The target was a GIY-YIG domain-containing protein from a viral metagenome, and the sequence used may represent a single domain of it. Its binding site combined a largely hydrophobic strand surface with neighbouring loops and helical residues. The binder was an antibody Fv.

Target sequence: MEGPWYCYILRNKNPQYAHLTYNGSTNSPKRRLRQHNEEISGGARYTHGRGGGWEIYALVTGFPDHKNALSCEWRIKHTLGQPGKRPPHHCGMRGRIIGLGEVLKLDRWTKQCAMANKDMNLTLYLAHDVVGLIDVETLPANIDMFAGIPEF

Starting binder: VH: QVQLVQSGAEMKKPGSSVKVSCKASGGSSRIIIVDWVRQAPGQGLEWMGGIDSGVAIKKYAEKFQGRLTITADRATNTAYMELSSLRFEDTAIYYCARPQVRGVSLIYFAYWGQGTLVTVSS VL: DIVMTQSPLSLPVTPGEPASISCRSNQSLLSSSGINFLNWYLQRPGQSPQVLIYFASNRAPGVPDRFSGSGSGTDFTLKISRVEAEDVGVYYCMQAKGGLATFGPGTKVDIK

Heavy-chain and light-chain residues carry the prefixes H: and L:, and unprefixed residues belong to the target. Numbering is sequential along each chain rather than by an antibody scheme. All structures and outcomes were computed, and none was confirmed by experiment.

In the starting model, the heavy-chain loops covered Tyr125, the strand around Phe146 and the tail ending at Phe152, while the light chain met His128. Each round introduced one or more mutations into the best design so far, termed the template, and was judged against it.

Round 1 tested H:p.Lys59Leu in CDR-H2, where the lysine only grazed Glu151. The variant was predicted to form a far looser complex than the template. It could not be placed reliably on the target. A positive charge near Glu151 may have helped even at a distance, although so faint a contact did not explain so large a loss.

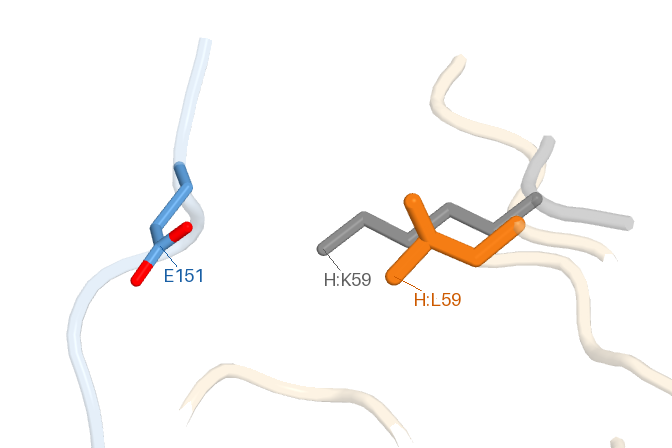
H:p.Lys59Leu near Glu151, with the old side chain in gray, the new one in orange and target residues in blue. The close-ups each come from a single predicted structure, whose polar contacts are dashed; the text goes by what most predictions agree on, which may be fewer bonds.

Round 2 introduced H:p.Ile57Leu, also in CDR-H2, at a residue that rested against Phe152. Modelling suggested that the mutation left recognition of the target essentially unchanged. Leucine made the same contact, so the aromatic ring appeared to accept either isomer. The template was retained.

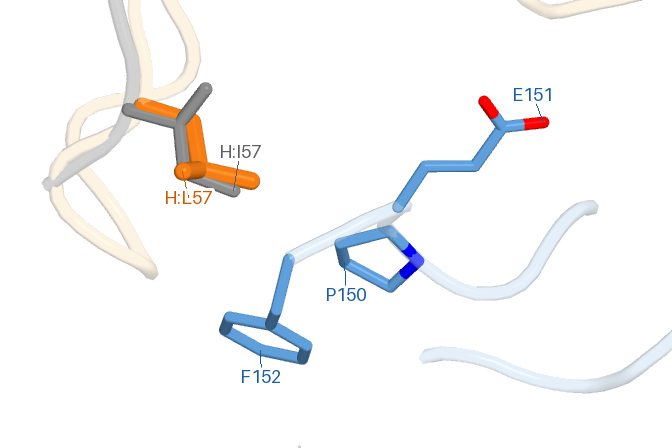
H:p.Ile57Leu with Pro150, Glu151 and Phe152.

In round 3, H:p.Gly54Arg replaced a CDR-H2 glycine lying at the edge of contact with Thr61, Thr123 and Tyr125. The computed verdict was strongly detrimental, and no dependable binding mode emerged. The glycine sat close to the strand surface, which probably left too little room for a long, charged side chain.

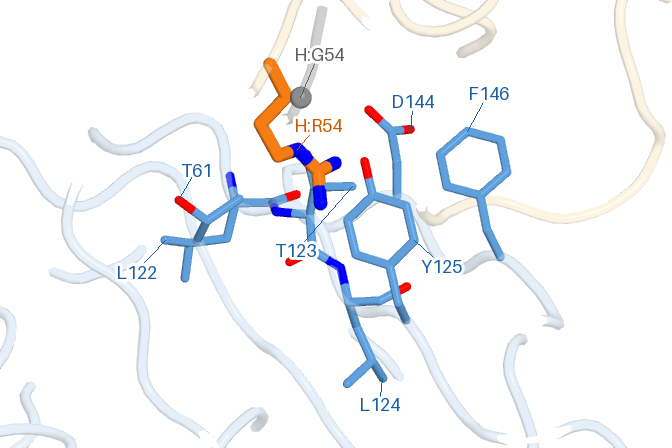
H:p.Gly54Arg laid onto the template's pose, with Thr61, Thr123 and Tyr125.

Round 4 combined H:p.Ile32Thr/p.Ile57Tyr/p.Arg102Ser with L:p.Gly98Arg. H:Ile32 in CDR-H1 had lain against Phe146, H:Ile57 against Phe152, and L:Gly98 in CDR-L3 just within reach of Glu151. H:Arg102 in CDR-H3 had contacted Val136 and hydrogen-bonded to the backbone of Val136, Leu139, Pro140 and Ile143. The mutant looked like a large step backward in the prediction, and its position on the target was uncertain. Serine is too short to reproduce the arginine's hydrogen bonds, and threonine offers Phe146 less nonpolar surface, but no single mutation could be blamed.

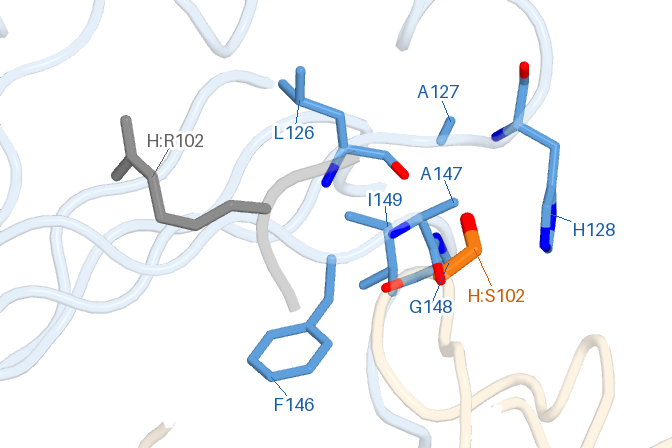
H:p.Arg102Ser in the variant laid onto the template's pose, with His128, Phe146 and Ala147.

Round 5 applied H:p.Arg30Asn/p.Ile33Val/p.Ile57Leu/p.Val101Thr. In CDR-H1, H:Arg30 had formed a hydrogen bond to Asn121 and a salt bridge with Asp144, and H:Ile33 had contacted Phe146. H:Ile57 had touched Phe152, while H:Val101 in CDR-H3 had lain over Asp144 and Phe146 and paired its backbone with that of Met145. The set was computed to be a major loss for binding and gave no credible complex. Because H:Leu57 had been harmless alone, suspicion fell on the other mutations, which removed the salt bridge and reduced the hydrophobic cover of Phe146.

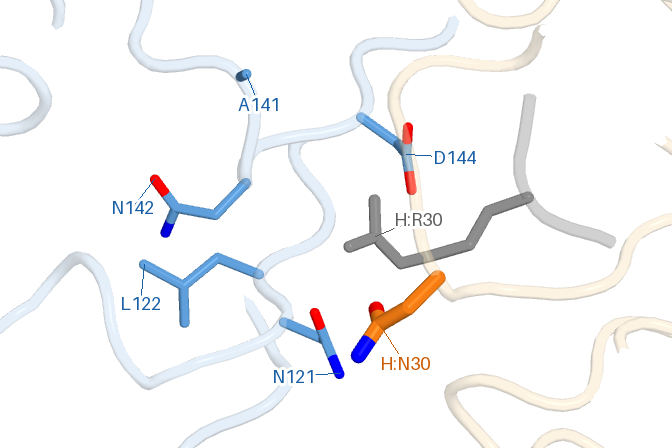
H:p.Arg30Asn in the variant laid onto the template's pose, with Asn121, Asn142 and Asp144.

Round 6 examined L:p.Phe55Tyr in CDR-L2, where the phenylalanine leaned on His128. The substitution enhanced predicted affinity for the target. Tyrosine preserved the ring contact and added a hydrogen bond to His128, although L:Ile35 lost its own contact with that residue. Histidine is both aromatic and polar, so a ring bearing a hydroxyl was plausibly the better match. This variant became the template, and some contacts elsewhere shifted in its model.

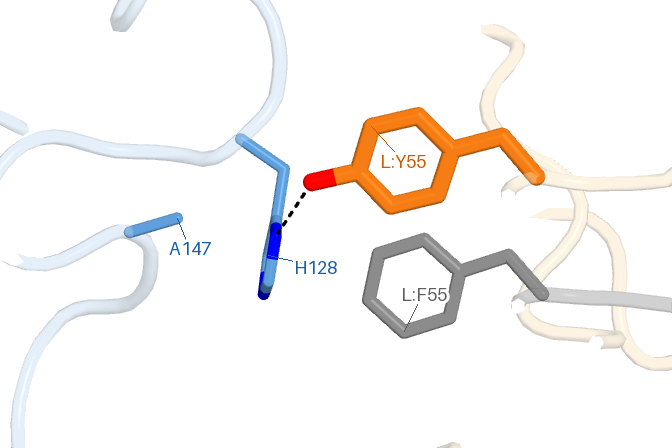
L:p.Phe55Tyr with His128 and Ala147.

Round 7 brought together H:p.Arg30Phe/p.Gly54Met/p.Arg102Leu/p.Leu106Glu. H:Arg30 had engaged Asn121, Asp144 and the Asn142 backbone, and H:Gly54 had skimmed Thr61 and Tyr125. H:Arg102 had touched Val136 and bonded to the Ile143 backbone, while H:Leu106 in CDR-H3 had nestled against Val131, Phe146 and Ala147. The resulting complex was expected to be much looser than the template's, and its geometry could not be established. The mutations put nonpolar groups at hydrogen-bonding positions, a charge on a hydrophobic patch and a long side chain in a narrow space. Any of these could have contributed.

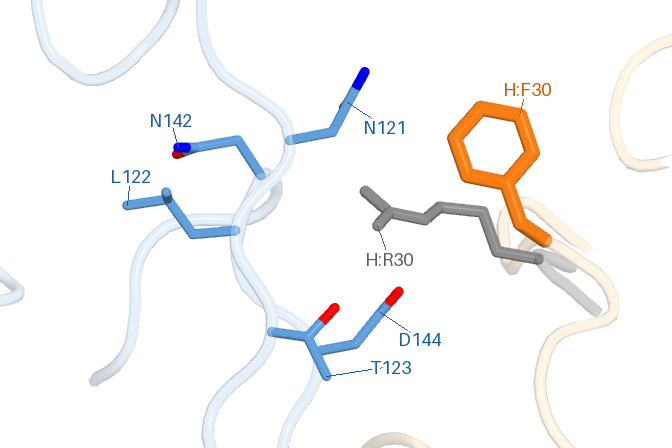
H:p.Arg30Phe with Asn121, Asn142 and Asp144.

In round 8, L:p.Gly98Asn added a side chain to the CDR-L3 position that brushed Glu151. The model indicated no appreciable effect on recognition. Asparagine remained just as marginal to the interface, apparently finding neither a partner nor an obstacle, and was not carried forward.

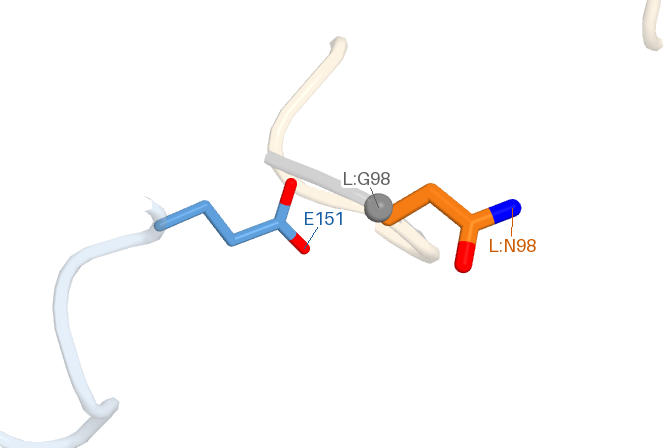
L:p.Gly98Asn near Glu151.

Round 9 paired H:p.Val55Ile/p.Arg102His/p.Leu106Phe with L:p.Ser33Asp. H:Val55 in CDR-H2 had fitted among Tyr125, Pro150 and Phe152. H:Arg102 had met Val136 and the Ile143 backbone, H:Leu106 had covered Val131, Phe146 and Ala147, and L:Ser33 in CDR-L1 had adjoined Asp129. The combination was predicted to be highly detrimental, with no trustworthy placement on the target. Possible causes included repulsion between the new aspartate and Asp129, the shorter reach of histidine and crowding around H:Ile55, but these could not be separated.

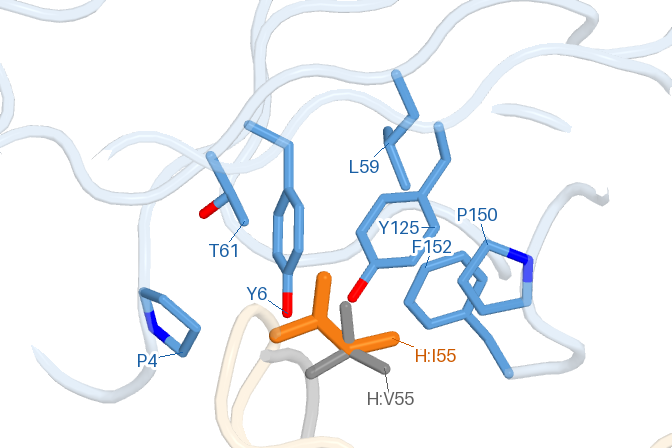
H:p.Val55Ile with Tyr6, Tyr125, Pro150 and Phe152.

Round 10 tested H:p.Arg30Lys/p.Ile32Leu/p.Ile33Leu/p.Arg102Tyr. The isoleucines had both pressed on Phe146. H:Arg30 had held Asn121, Asn142 and Asp144, and H:Arg102 had reached Val136 and Ile143. In the model, the mutant appeared to be a considerable setback, and no well-defined complex was obtained. The CDR-H1 changes were conservative, yet lysine lacks arginine's broad hydrogen-bonding group and leucine branches differently from isoleucine. As in rounds 4, 7 and 9, H:Arg102 had also been replaced, which implicated it without proving it responsible.

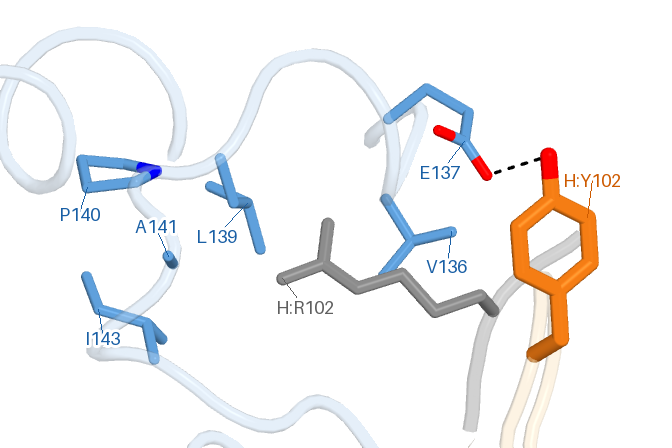
H:p.Arg102Tyr with Val136, Leu139, Pro140 and Ile143.

Round 11 isolated H:p.Val101Thr, at a residue whose contact in this template was with Phe146. The mutation was computed to be of little consequence for binding. Threonine, which closely resembles valine in shape, kept that contact. H:Ile32 also reached Thr123, and H:Gly103 gained a backbone hydrogen bond to Glu137, but these brought no net benefit and the template stood. The threonine was therefore unlikely to have caused the loss in round 5 by itself.

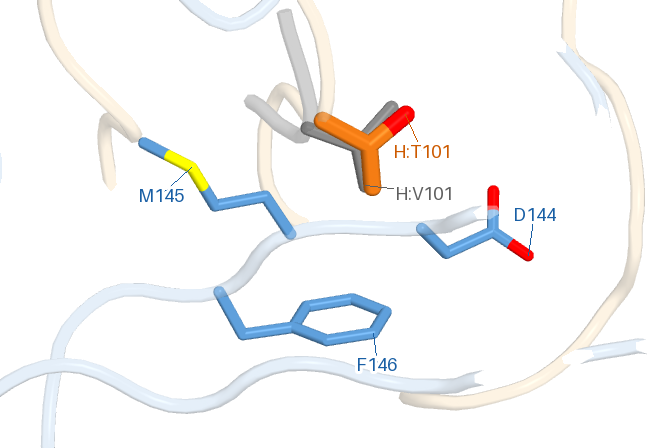
H:p.Val101Thr with Asp144, Met145 and Phe146.

In round 12, L:p.Ile35Val shortened a CDR-L1 side chain that lay against Asp129. The substitution reduced predicted affinity and was discarded. Valine touched His128 as well as Asp129, so the contacts alone did not account for the decline. The smaller side chain may have filled the space less well.

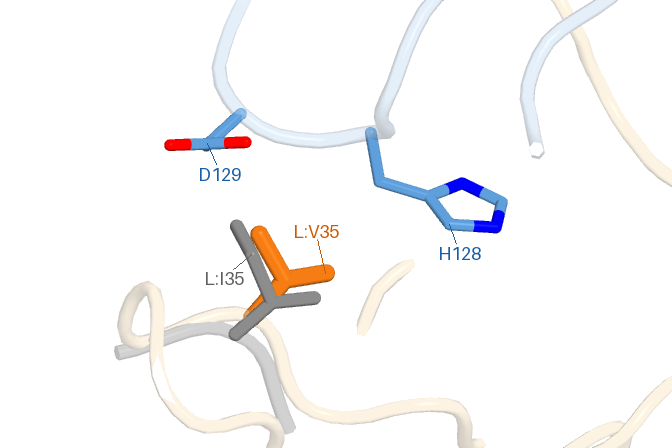
L:p.Ile35Val with His128 and Asp129.

Round 13 introduced L:p.Phe37Leu in CDR-L1, where the aromatic ring abutted His128. The complex was predicted to be tighter than that of the template. Leucine maintained the contact, L:Ile35 returned to His128, and L:Ser33 formed a hydrogen bond to Asp129. Removing bulk may have allowed the loop to settle more closely around these target residues. The variant was adopted as the template.

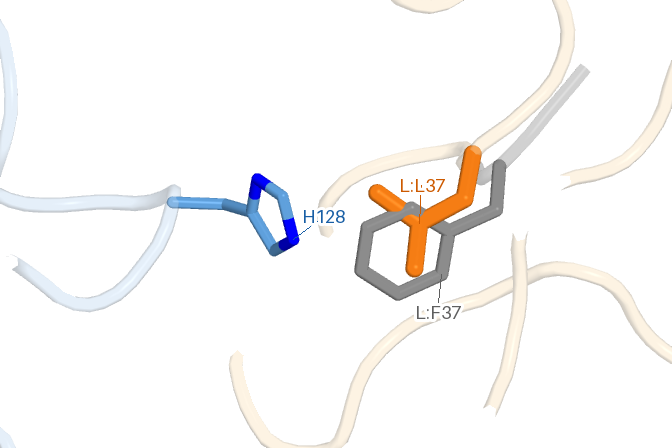
L:p.Phe37Leu with His128.

Round 14 examined H:p.Asp52Glu in CDR-H2, where the aspartate lay against Tyr125 and hydrogen-bonded to it. Modelling suggested that the mutation severely hindered recognition, leaving the binder without a reliable orientation. Because the charge was conserved, the likely cause was geometric: an additional methylene could have pushed the carboxylate out of position or crowded the loop.

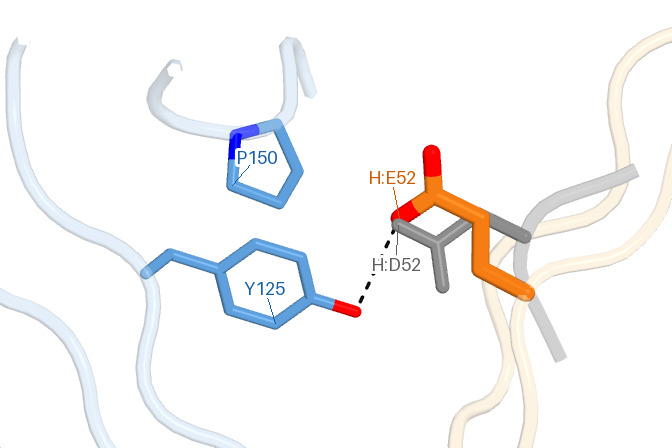
H:p.Asp52Glu with Tyr125 and Pro150.

Round 15 combined H:p.Gly54Ala/p.Gln100Asn/p.Val101Thr/p.Leu106Phe. H:Gly54 had been at the margin of Thr61, Thr123 and Tyr125, and H:Gln100 in CDR-H3 at the margin of Met145. H:Val101 had no persistent target contact in this template, whereas H:Leu106 had covered Val131, Met145, Phe146 and Ala147. The computed verdict was beneficial, and the whole set was kept. H:Ala54 rested on Thr123, H:Asn100 stayed peripheral, H:Thr101 lay over Asp144 and Phe146, and H:Ile32 gained contact with Asp144. H:Phe106 retained Val131 and Met145 and extended to Val136, leaving Phe146 and Ala147. A methyl group may have filled a gap too small for arginine or methionine, and the larger ring may have suited the nonpolar helical surface. No mutation could be credited individually, however, and H:Phe106 had also been present in the unfavorable combination of round 9.

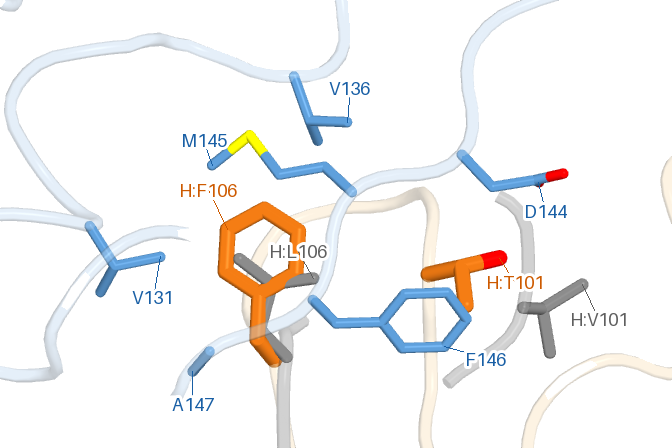
H:p.Leu106Phe/p.Val101Thr with Val131, Val136, Asp144, Met145, Phe146 and Ala147.

The best design overall was that of round 15, carrying H:p.Gly54Ala/p.Gln100Asn/p.Val101Thr/p.Leu106Phe and L:p.Phe37Leu/p.Phe55Tyr. It was predicted to bind far better than the starting binder, and its interface was modelled with confidence.

Final binder: VH: QVQLVQSGAEMKKPGSSVKVSCKASGGSSRIIIVDWVRQAPGQGLEWMGGIDSAVAIKKYAEKFQGRLTITADRATNTAYMELSSLRFEDTAIYYCARPNTRGVSFIYFAYWGQGTLVTVSS VL: DIVMTQSPLSLPVTPGEPASISCRSNQSLLSSSGINLLNWYLQRPGQSPQVLIYYASNRAPGVPDRFSGSGSGTDFTLKISRVEAEDVGVYYCMQAKGGLATFGPGTKVDIK

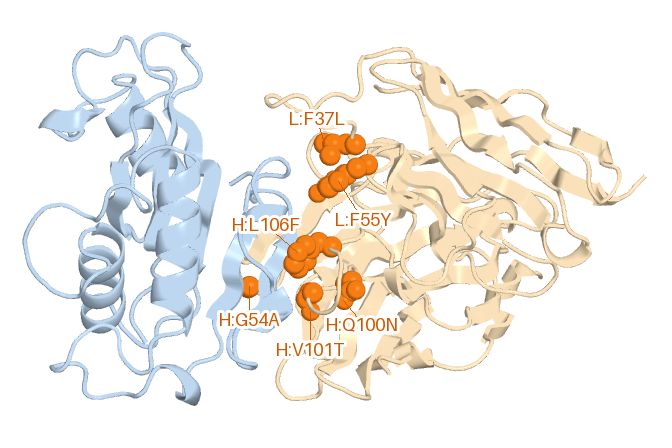
The whole final complex, with the target in pale blue, the binder in pale orange and side chains differing from the start as orange spheres.

Taken together, the predictions favored a closely fitted hydrophobic centre bordered by specific polar contacts. Phe146 was covered by H:Ile32, H:Ile33, H:Pro99 and H:Thr101, for which valine served about equally when compared alone. Tyr6, Tyr125, Pro150 and Phe152 accommodated H:Val55, and Phe152 accepted isoleucine or leucine at H:57. Tyr125 called for the short carboxylate of H:Asp52. The best design placed a small residue at H:54 beside Thr123 and a large hydrophobic one at H:106 against Val131, Val136 and Met145. It also retained H:Arg30 opposite Asp144 and H:Arg102 along the backbone from Val136 to Ile143, although neither arginine was tested alone. The clearest individual gains in predicted binding came around His128 and Asp129, which preferred a hydrogen-bonding tyrosine at L:55 and leucine over phenylalanine at L:37.

The predictions argued against lengthening H:Asp52, placing a long side chain at H:54, exchanging H:Lys59 for leucine and shortening L:Ile35. Less directly, they also disfavored replacing either interface arginine or setting an acidic residue against Asp129 or the hydrophobic patch at Val131.